Engineer: The target is a DUF6894 domain-containing protein from Hyphomicrobiales: MARYFFDLTNGDGPVRDDQGQEVSTREGISREVSRILADIAREELPDRGNGAISIEVRDERGQPVLTGCLSFQTRWHDEPEH
The starting binder is an antibody Fv: VH: QVQLVQSGAEVKKPGASVKVSCKASGYKLTEDFLHWVRQAPGQGLEWMGYIFPGLNYIKYAQNFQDRVTMTRDTSISTAYMELSRLRSDDTAVYYCARLHWEDDDRLSVYWGQGTTVTVSS VL: DIVMSQSPSSLSASVGDRVTITCKSSQSLFDLLFLEYFLAWYQQKPGKSPKLLIYWASNRASGVPDRFSGSGSGTDFTLTISSLQPEDFATYYCQQSYSGRTFGQGTKLEIK

Backbone model:
């Protein structure tokens, strides 16, 4: 088990994780990022036009170890630009 | 066993603030979204916003954006909702609710017991 | 904000009856990423916290009896109780989660 910090970026600049979480494996880190992104997507992202969220995972020394990004957008080609 | 235990009833005067706590047990507070919902006497449910405590990611309902603050302290597994500039129509029961998506994509919702806030002159 | 309208506001029924409650949203609740309608149904008894019955329009939450079912699409949704039991007398709320969260005004189901 080691402590990792999951910083969020959603277009308004980073939100730093000042608490962190204990995770035991590399696969565990990746799974947690994927689960968080999916949960956020259920609550916030889909079809609403501003759907880019990324998570940067840092270790206790501040070193980046993993980045995950989720985005989803559609555009009808007959839509006005503004 | 997942449990959300909220702070006790409050009586406040107009213009004051109230801070309701929601202590989580049986899961890590950082794992899921926590929603705040209120219900005025004899009325329906009204969503106030959510926090994802693991990332301190917060969205407020538009009607509350100027007056509500949601915070958390993960070291004591507790989330907070503070409502300022109270009015008599803020009299309600305030709930916290955990939304949890299972690995098989089923949704589970766990509710706190509710906190009665009465605002009177 | 997405407005949710329930019908009827109240209704009386007997044990064993089939009951339908409708909910209409001011815009489509269909999510293109998950291919689901972001509509839930909650049950609430007096003095108690709400209980999730149905999510994503038609998925029954864990522990919810088979007599509860949800259906609908687009903007029109229905909760059906196929054979009322004494414990089903409560207030029922629909709720959208497509953009923010909005509850319907509620439908009170009373014993006849």
């Amino acid at each position: 088990m080691a402590r990792y910090f999951f910083d969020l970026t959603n277009g308004d600049g980073p939100v730093r994780d000042d608490q962190g979480q204990e995770v035991s494996t590399r696969e565990g880190i990746s799974r947690e990022v994927s689960r968080i992104l999916a949960d956020i997507a259920r609550e916030e992202l889909p079809d609403r036009g501003n759907g880019a969220i990324s998570i940067e995972v840092r270790d206790e020394r501040g070193q980046p170890v993993l980045t995950g990004c989720l985005s989803f957008q559609t555009r009808w080609h007959d839509e006005p630009e503004h | 066993q997942v449990q959300l235990v909220q702070s006790g009833a409050e009586v406040k005067k107009p213009g004051a603030s109230v801070k309701v706590s929601c202590k989580a047990s049986g899961y890590k507070l950082t794992e899921d979204f926590l929603h705040w919902v209120r219900q005025a006497p004899g009325q329906g449910l009204e969503w106030m916003g959510y926090i994802f405590p693991g990332l301190n990611y917060i969205k407020y309902a538009q009607n509350f954006q100027d007056r509500v603050t949601m915070t958390r302290d993960t070291s004591i597994s507790t989330a907070y909702m503070e409502l300022s500039r109270l009015r008599s129509d803020d009299t309600a029961v305030y709930y916290c609710a955990r939304l949890h998506w299972e690995d098989d994509d089923r949704l589970s919702v766990y509710w706190g017991q509710g906190t009665t806030v009465t605002v009177s002159s | 904000d997405i407005v949710m309208s329930q019908s009827p506001s109240s209704l009386s029924a007997s044990v064993g009856d089939r009951v339908t409650i409708t909910c209409k949203s001011s815009q489509s609740l269909f999510d293109l990423l998950f291919l689901e309608y972001f509509l839930a149904w909650y049950q609430q008894k007096p003095g108690k916290s709400p209980k999730l019955l149905i999510y994503w329009a038609s998925n029954r939450a864990s522990g919810v009896p088979d007599r509860f079912s949800g259906s609908g699409s687009g903007t029109d949704f229905t909760l059906t109780i196929s054979s009322l039991q004494p414990e089903d007398f409560a207030t029922y709320y629909c709720q959208q989660s497509y953009s923010g969260r909005t509850f319907g005004q509620g439908t009170k189901l009373e014993i006849k």
How does it sit?

Analyst: Every structure and outcome here is computed, not measured. H: and L: mark the binder's heavy and light chains, each numbered sequentially; target residues have no prefix.

Both chains gather around the target's helical stretch from R35 to L45. H:K59, H:D105 and L:R101 form salt bridges with E44, R42 and E43, respectively. CDR-H2 also covers strand residues F6 and L8, while CDR-L1 reaches P46 and F72. This design is our template until a variant outranks it.

Engineer: H:F33 in CDR-H1 rests against D39, I40 and E43. What's the binding outcome of H:F33Y?

Analyst: A large predicted reduction. The variant has no reliable pose; possibly the added hydroxyl finds no room against the helix.

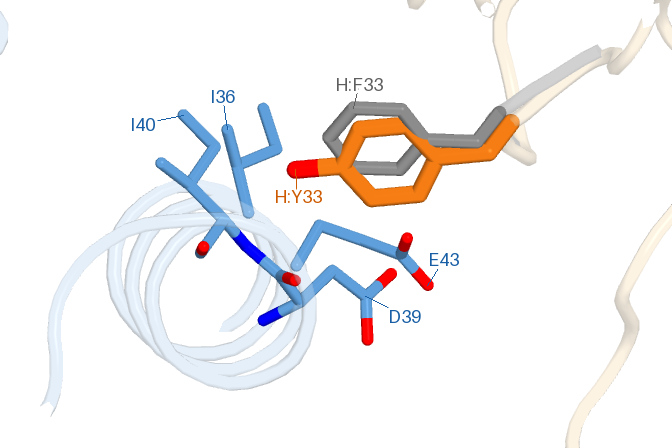
H:F33Y overlaid on the template's pose near I36, D39, I40 and E43, with the old side chain gray, the new orange and target residues blue. Dashes in these pictures mark polar contacts in a single prediction; the text counts only contacts that most of the models share.

Engineer: H:H100 in CDR-H3 makes no consistent target contact. What's the verdict on H:H100E?

Analyst: Unfavourable, with much weaker predicted binding. The binder's placement becomes uncertain, and direct contacts don't explain why.

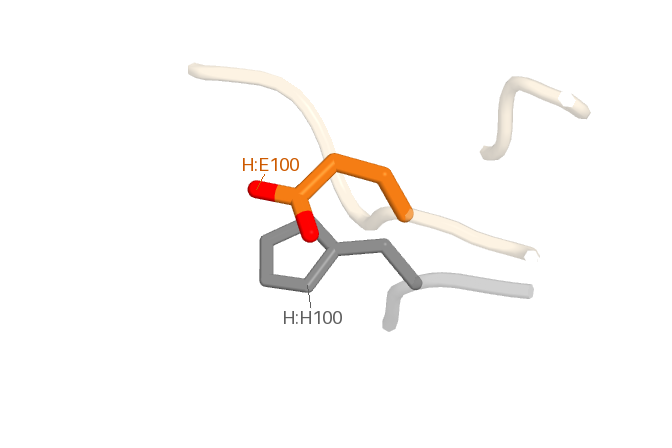
H:H100E overlaid on the template's pose, with no target residue near enough to draw.

Engineer: H:F33 lies on the helix, and H:L55 in CDR-H2 on F6 and L8. Is H:F33P with H:L55V worth it?

Analyst: Probably not; binding is predicted to fall sharply, without a dependable pose. Proline may distort the loop, or valine may fall short of the strand; the trial cannot separate them.

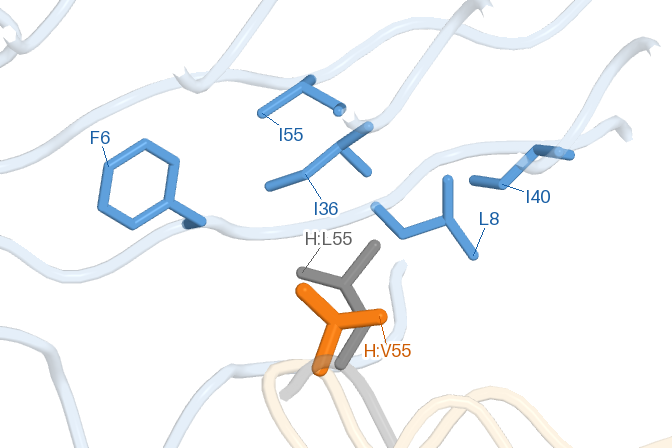
H:L55V overlaid on the template's pose near target F6, L8, I36, I40 and I55.

Engineer: What is the expected outcome of H:F33A, replacing the ring against D39, I40 and E43 with a methyl?

Analyst: Probably greatly diminished binding. No convincing pose emerges, and alanine is likely too small to cover this patch.

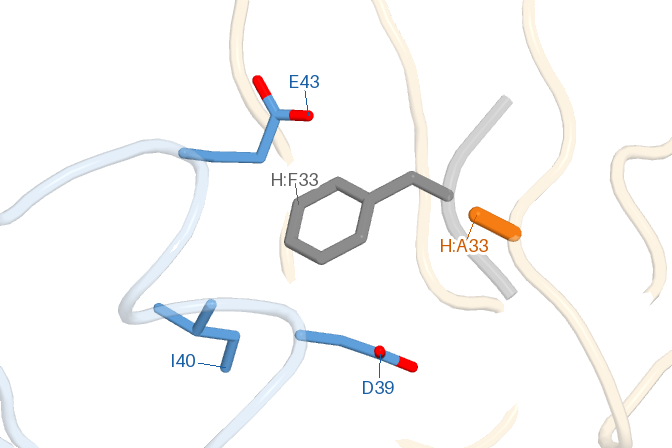
H:F33A beside D39, I40 and E43.

Engineer: L:D31 in CDR-L1 only grazes D47. Tell me whether L:D31S improves affinity.

Analyst: Yes, predicted affinity improves, and this becomes the template. Serine sits against P46 and hydrogen-bonds to its backbone. L:F38 and L:Y98 also gain contact with P46, and L:L33 with L45. Removing a negative charge near D47 probably lets the loops settle together.

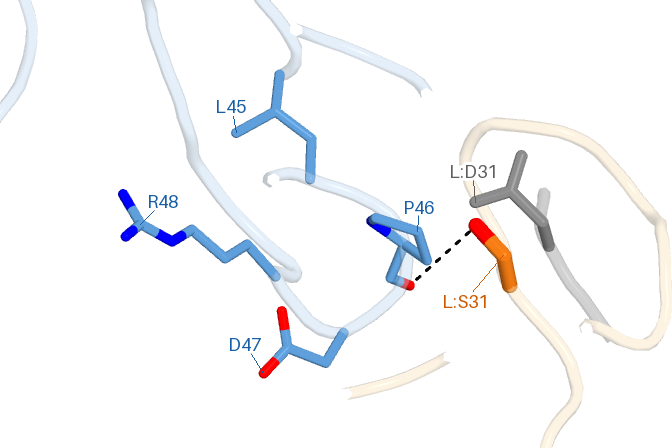
L:D31S beside L45, P46, D47 and R48.

Engineer: H:E31 has a backbone hydrogen bond with R35. H:Y57 in CDR-H2 touches L8, V15 and E44, hydrogen-bonding to N10 and E44. What's the outcome of H:E31M with H:Y57F?

Analyst: A large reduction in computed binding, with no trustworthy pose. Losing the tyrosine hydroxyl is a plausible cause, though the methionine may contribute.

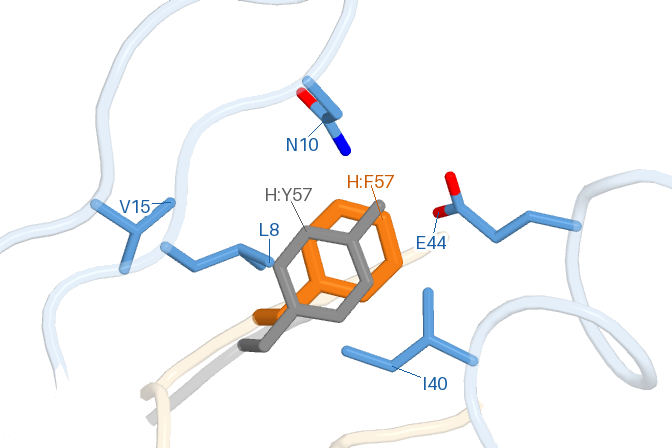
H:Y57F overlaid on the template's pose near L8, N10, V15, I40 and E44.

Engineer: L:Y98 in CDR-L3 leans on P46 and D47. What's the verdict on L:Y98K?

Analyst: Neutral. Predicted binding is about the same, so the template stays. Lysine keeps both contacts and adds a backbone-to-backbone hydrogen bond with D47, while H:H35 loses its bond to E43. These effects may cancel.

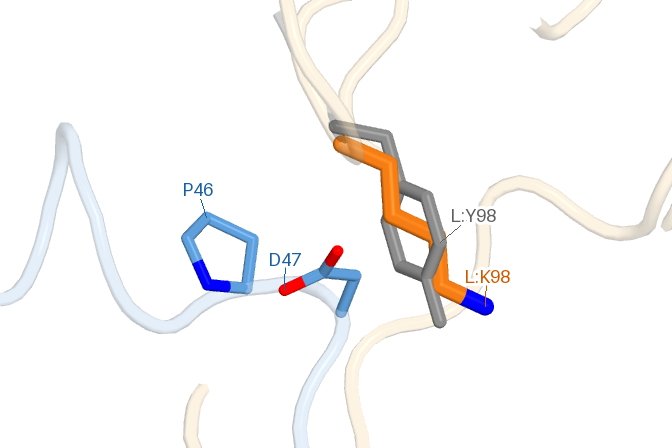
L:Y98K beside P46 and D47.

Engineer: L:F38 in CDR-L1 touches P46, as does L:Y98. Is L:F38Y with L:Y98R worth it?

Analyst: Not for binding; no real shift is expected, and neither change is kept. Tyrosine hydrogen-bonds to the backbone of R42, arginine to those of P46 and D47, and H:K59 gains a salt bridge with D47. Lost hydrogen bonds from L:S31 and H:H35 may offset this.

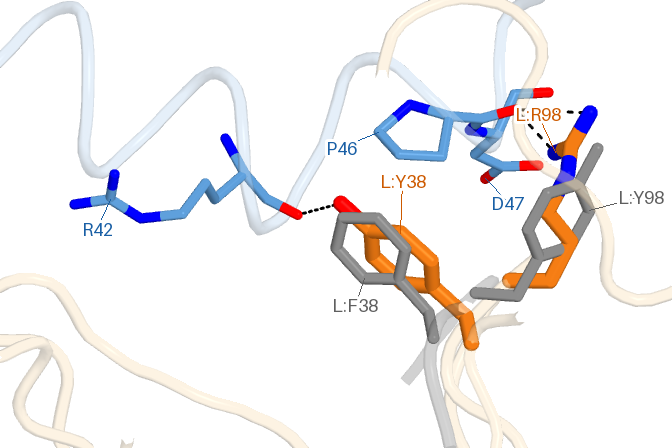
L:Y98R and L:F38Y beside R42, P46 and D47.

Engineer: What is the expected outcome of L:Y98F, taking the hydroxyl off the ring against P46 and D47?

Analyst: Probably improved binding, and the template takes this change. Phenylalanine keeps both contacts, and its backbone hydrogen-bonds to that of D47. Lysine makes that bond too, so the advantage likely comes from a nonpolar ring against proline.

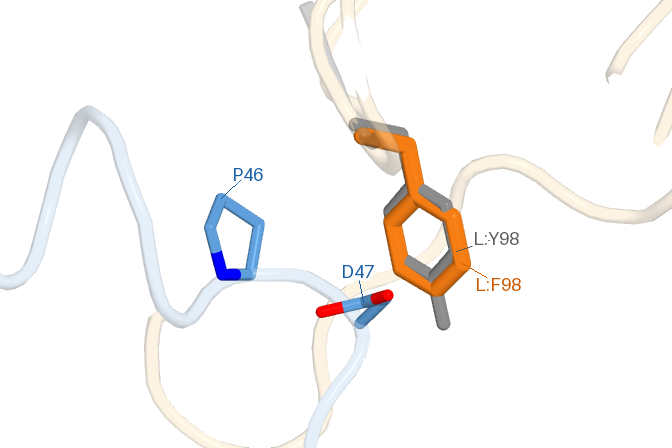
L:Y98F beside P46 and D47.

Engineer: L:F34 in CDR-L1 spans A41, R42 and P46. Does L:F34L improve affinity?

Analyst: No, modelled affinity drops steeply. Leucine reaches only R42, L:S31 lets go of P46, and H:Y50 comes off E43. The broad ring seems to brace the junction of helix and loop.

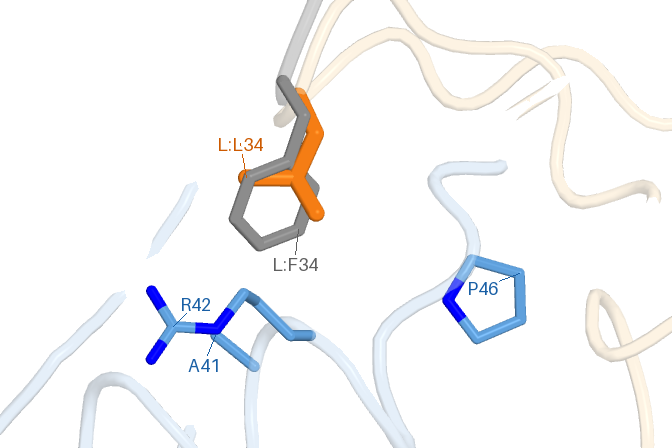
L:F34L beside A41, R42 and P46.

Engineer: H:P53 in CDR-H2 has no stable target contact, while L:F98 lies against P46 and D47. What's the outcome of H:P53S with L:F98E?

Analyst: A large predicted reduction. Serine makes no lasting contact either, glutamate only brushes P46 and D47, and L:S31 loses its hydrogen bond. Repulsion from D47 is plausible, but removing proline could also loosen CDR-H2.

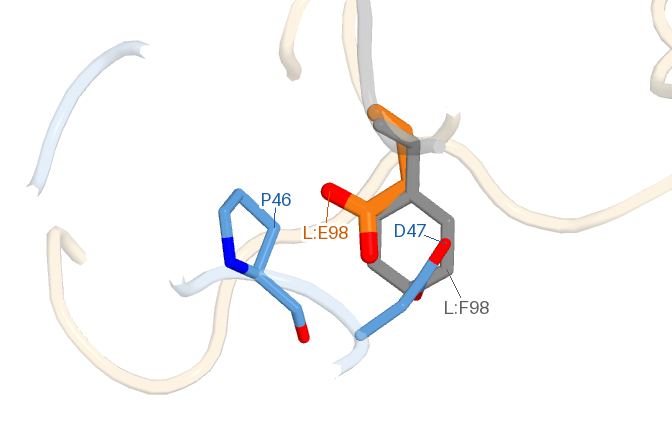
L:F98E beside P46 and D47.

Engineer: L:F38 still rests on P46. What's the verdict on L:F38Y alone?

Analyst: Unfavourable, with weaker predicted binding. Tyrosine keeps P46 and hydrogen-bonds to the R42 backbone, so the contacts don't explain the decline. Burying the hydroxyl may cost more than its bond repays.

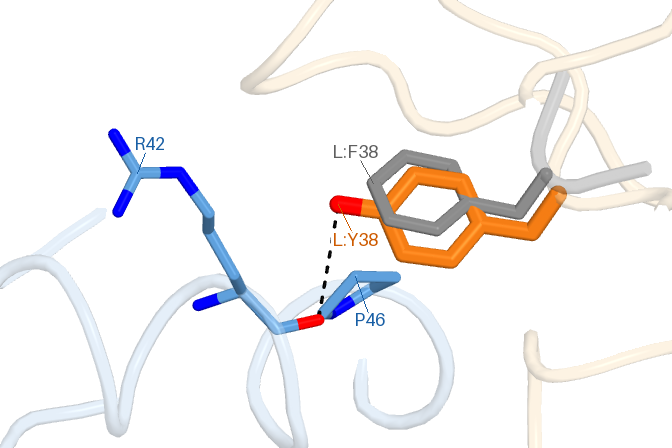
L:F38Y beside R42 and P46.

Engineer: In CDR-H2, H:F52 touches I36, and H:L55 now touches F6 and D17. Is H:F52Y with H:L55T worth it?

Analyst: Probably, yes. A gain in binding is predicted, and both enter the template. Tyrosine covers I36, D39 and I40 and hydrogen-bonds to D39, while threonine meets F6 and I36. H:T30 gains Q21 and H:R72 a salt bridge with D17, though L:L32 leaves F72. The pair probably fits the helix more closely, but neither change can be credited alone.

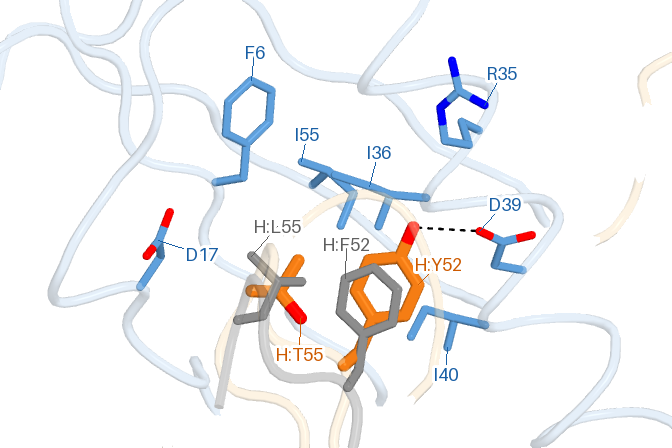
H:L55T and H:F52Y near target F6, D17, I36, D39 and I40.

Engineer: H:F33 covers D39, I40 and E43; H:G54 in CDR-H2 just skims F6, D17 and Q21. What is the expected outcome of H:F33I with H:G54A?

Analyst: Probably improved binding, and both carry forward. Isoleucine keeps D39 and E43, alanine reaches I36, and H:H35 bonds to E43, although H:Y57 loses its bond to E44. Isoleucine may supply enough nonpolar bulk without tyrosine's length, while alanine may fill a gap. Their separate contributions are unknown.

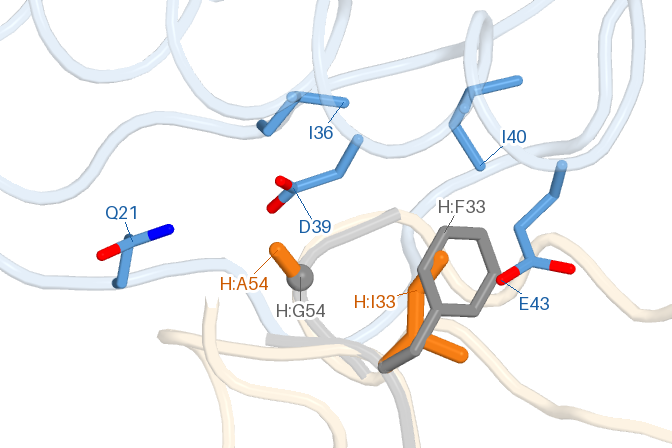
H:F33I and H:G54A near Q21, I36, D39, I40 and E43.

Engineer: H:Y50 in CDR-H2 presses on E43 and hydrogen-bonds to E44; H:D103 in CDR-H3 has no regular target partner. Tell me whether H:Y50T with H:D103E improves affinity.

Analyst: No, predicted affinity drops. Neither new residue holds the target, and hydrogen bonds from H:H35 to E43 and H:Y52 to D39 disappear, despite some new contacts elsewhere. Losing the tyrosine's reach is the likelier cause, though it isn't isolated.

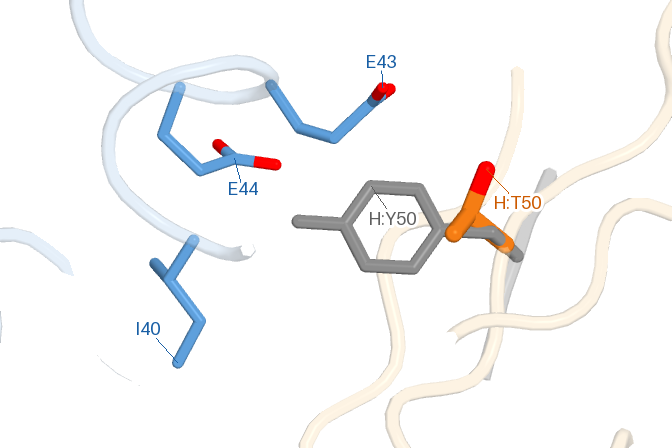
H:Y50T beside I40, E43 and E44.

Engineer: L:S31 touches P46 and bonds to its backbone. What's the binding outcome of L:S31D?

Analyst: A large predicted reduction. Aspartate scarcely reaches L45, L:F34 and L:F38 lose P46, and the salt bridge from H:D105 to R42 breaks. As the opposite change suggests, an acid here seems to push the target loop away.

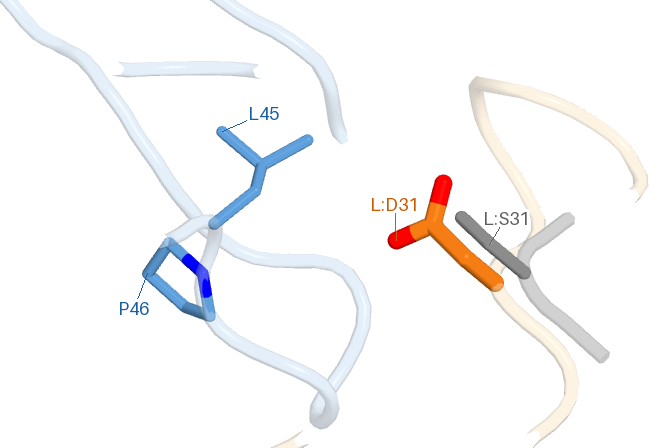
L:S31D beside L45 and P46.

Engineer: Which design ranks highest overall?

Analyst: The one carrying L:D31S, L:Y98F, H:F52Y, H:L55T, H:F33I and H:G54A. Its predicted binding is far better than the starting design's, and its interface is confidently modelled.
Its sequence is: VH: QVQLVQSGAEVKKPGASVKVSCKASGYKLTEDILHWVRQAPGQGLEWMGYIYPATNYIKYAQNFQDRVTMTRDTSISTAYMELSRLRSDDTAVYYCARLHWEDDDRLSVYWGQGTTVTVSS VL: DIVMSQSPSSLSASVGDRVTITCKSSQSLFSLLFLEYFLAWYQQKPGKSPKLLIYWASNRASGVPDRFSGSGSGTDFTLTISSLQPEDFATYYCQQSFSGRTFGQGTKLEIK

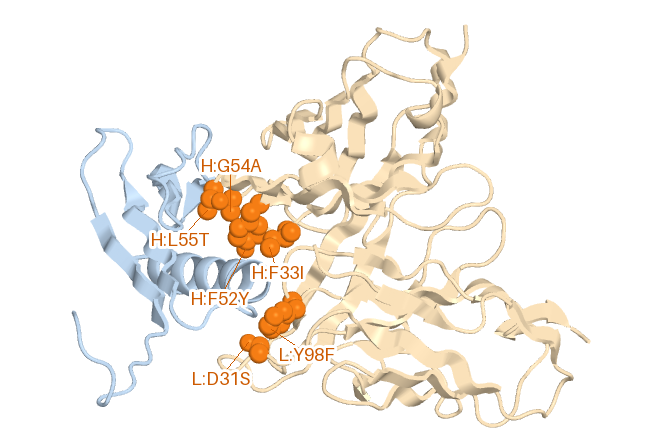
The whole final complex, with the target pale blue, the binder pale orange and side chains that differ from the start as orange spheres.

Engineer: What does this target want from a binder?

Analyst: Along the helix, the predictions favor a substantial nonpolar side chain at H:33 and hydrogen-bonding tyrosines at H:50, H:52 and H:57, with compact H:A54 and H:T55 against I36. Much of that evidence comes from paired changes. H:K59, H:D105 and L:R101 complement the helix's charges, though no trial varies them.

Around P46, they favor a small, neutral hydrogen-bond donor at L:31 and phenylalanines at L:34, L:38 and L:98. They argue against acids at L:31, H:100 and probably L:98, against alanine or tyrosine at H:33, and against trading the ring at L:34 for leucine.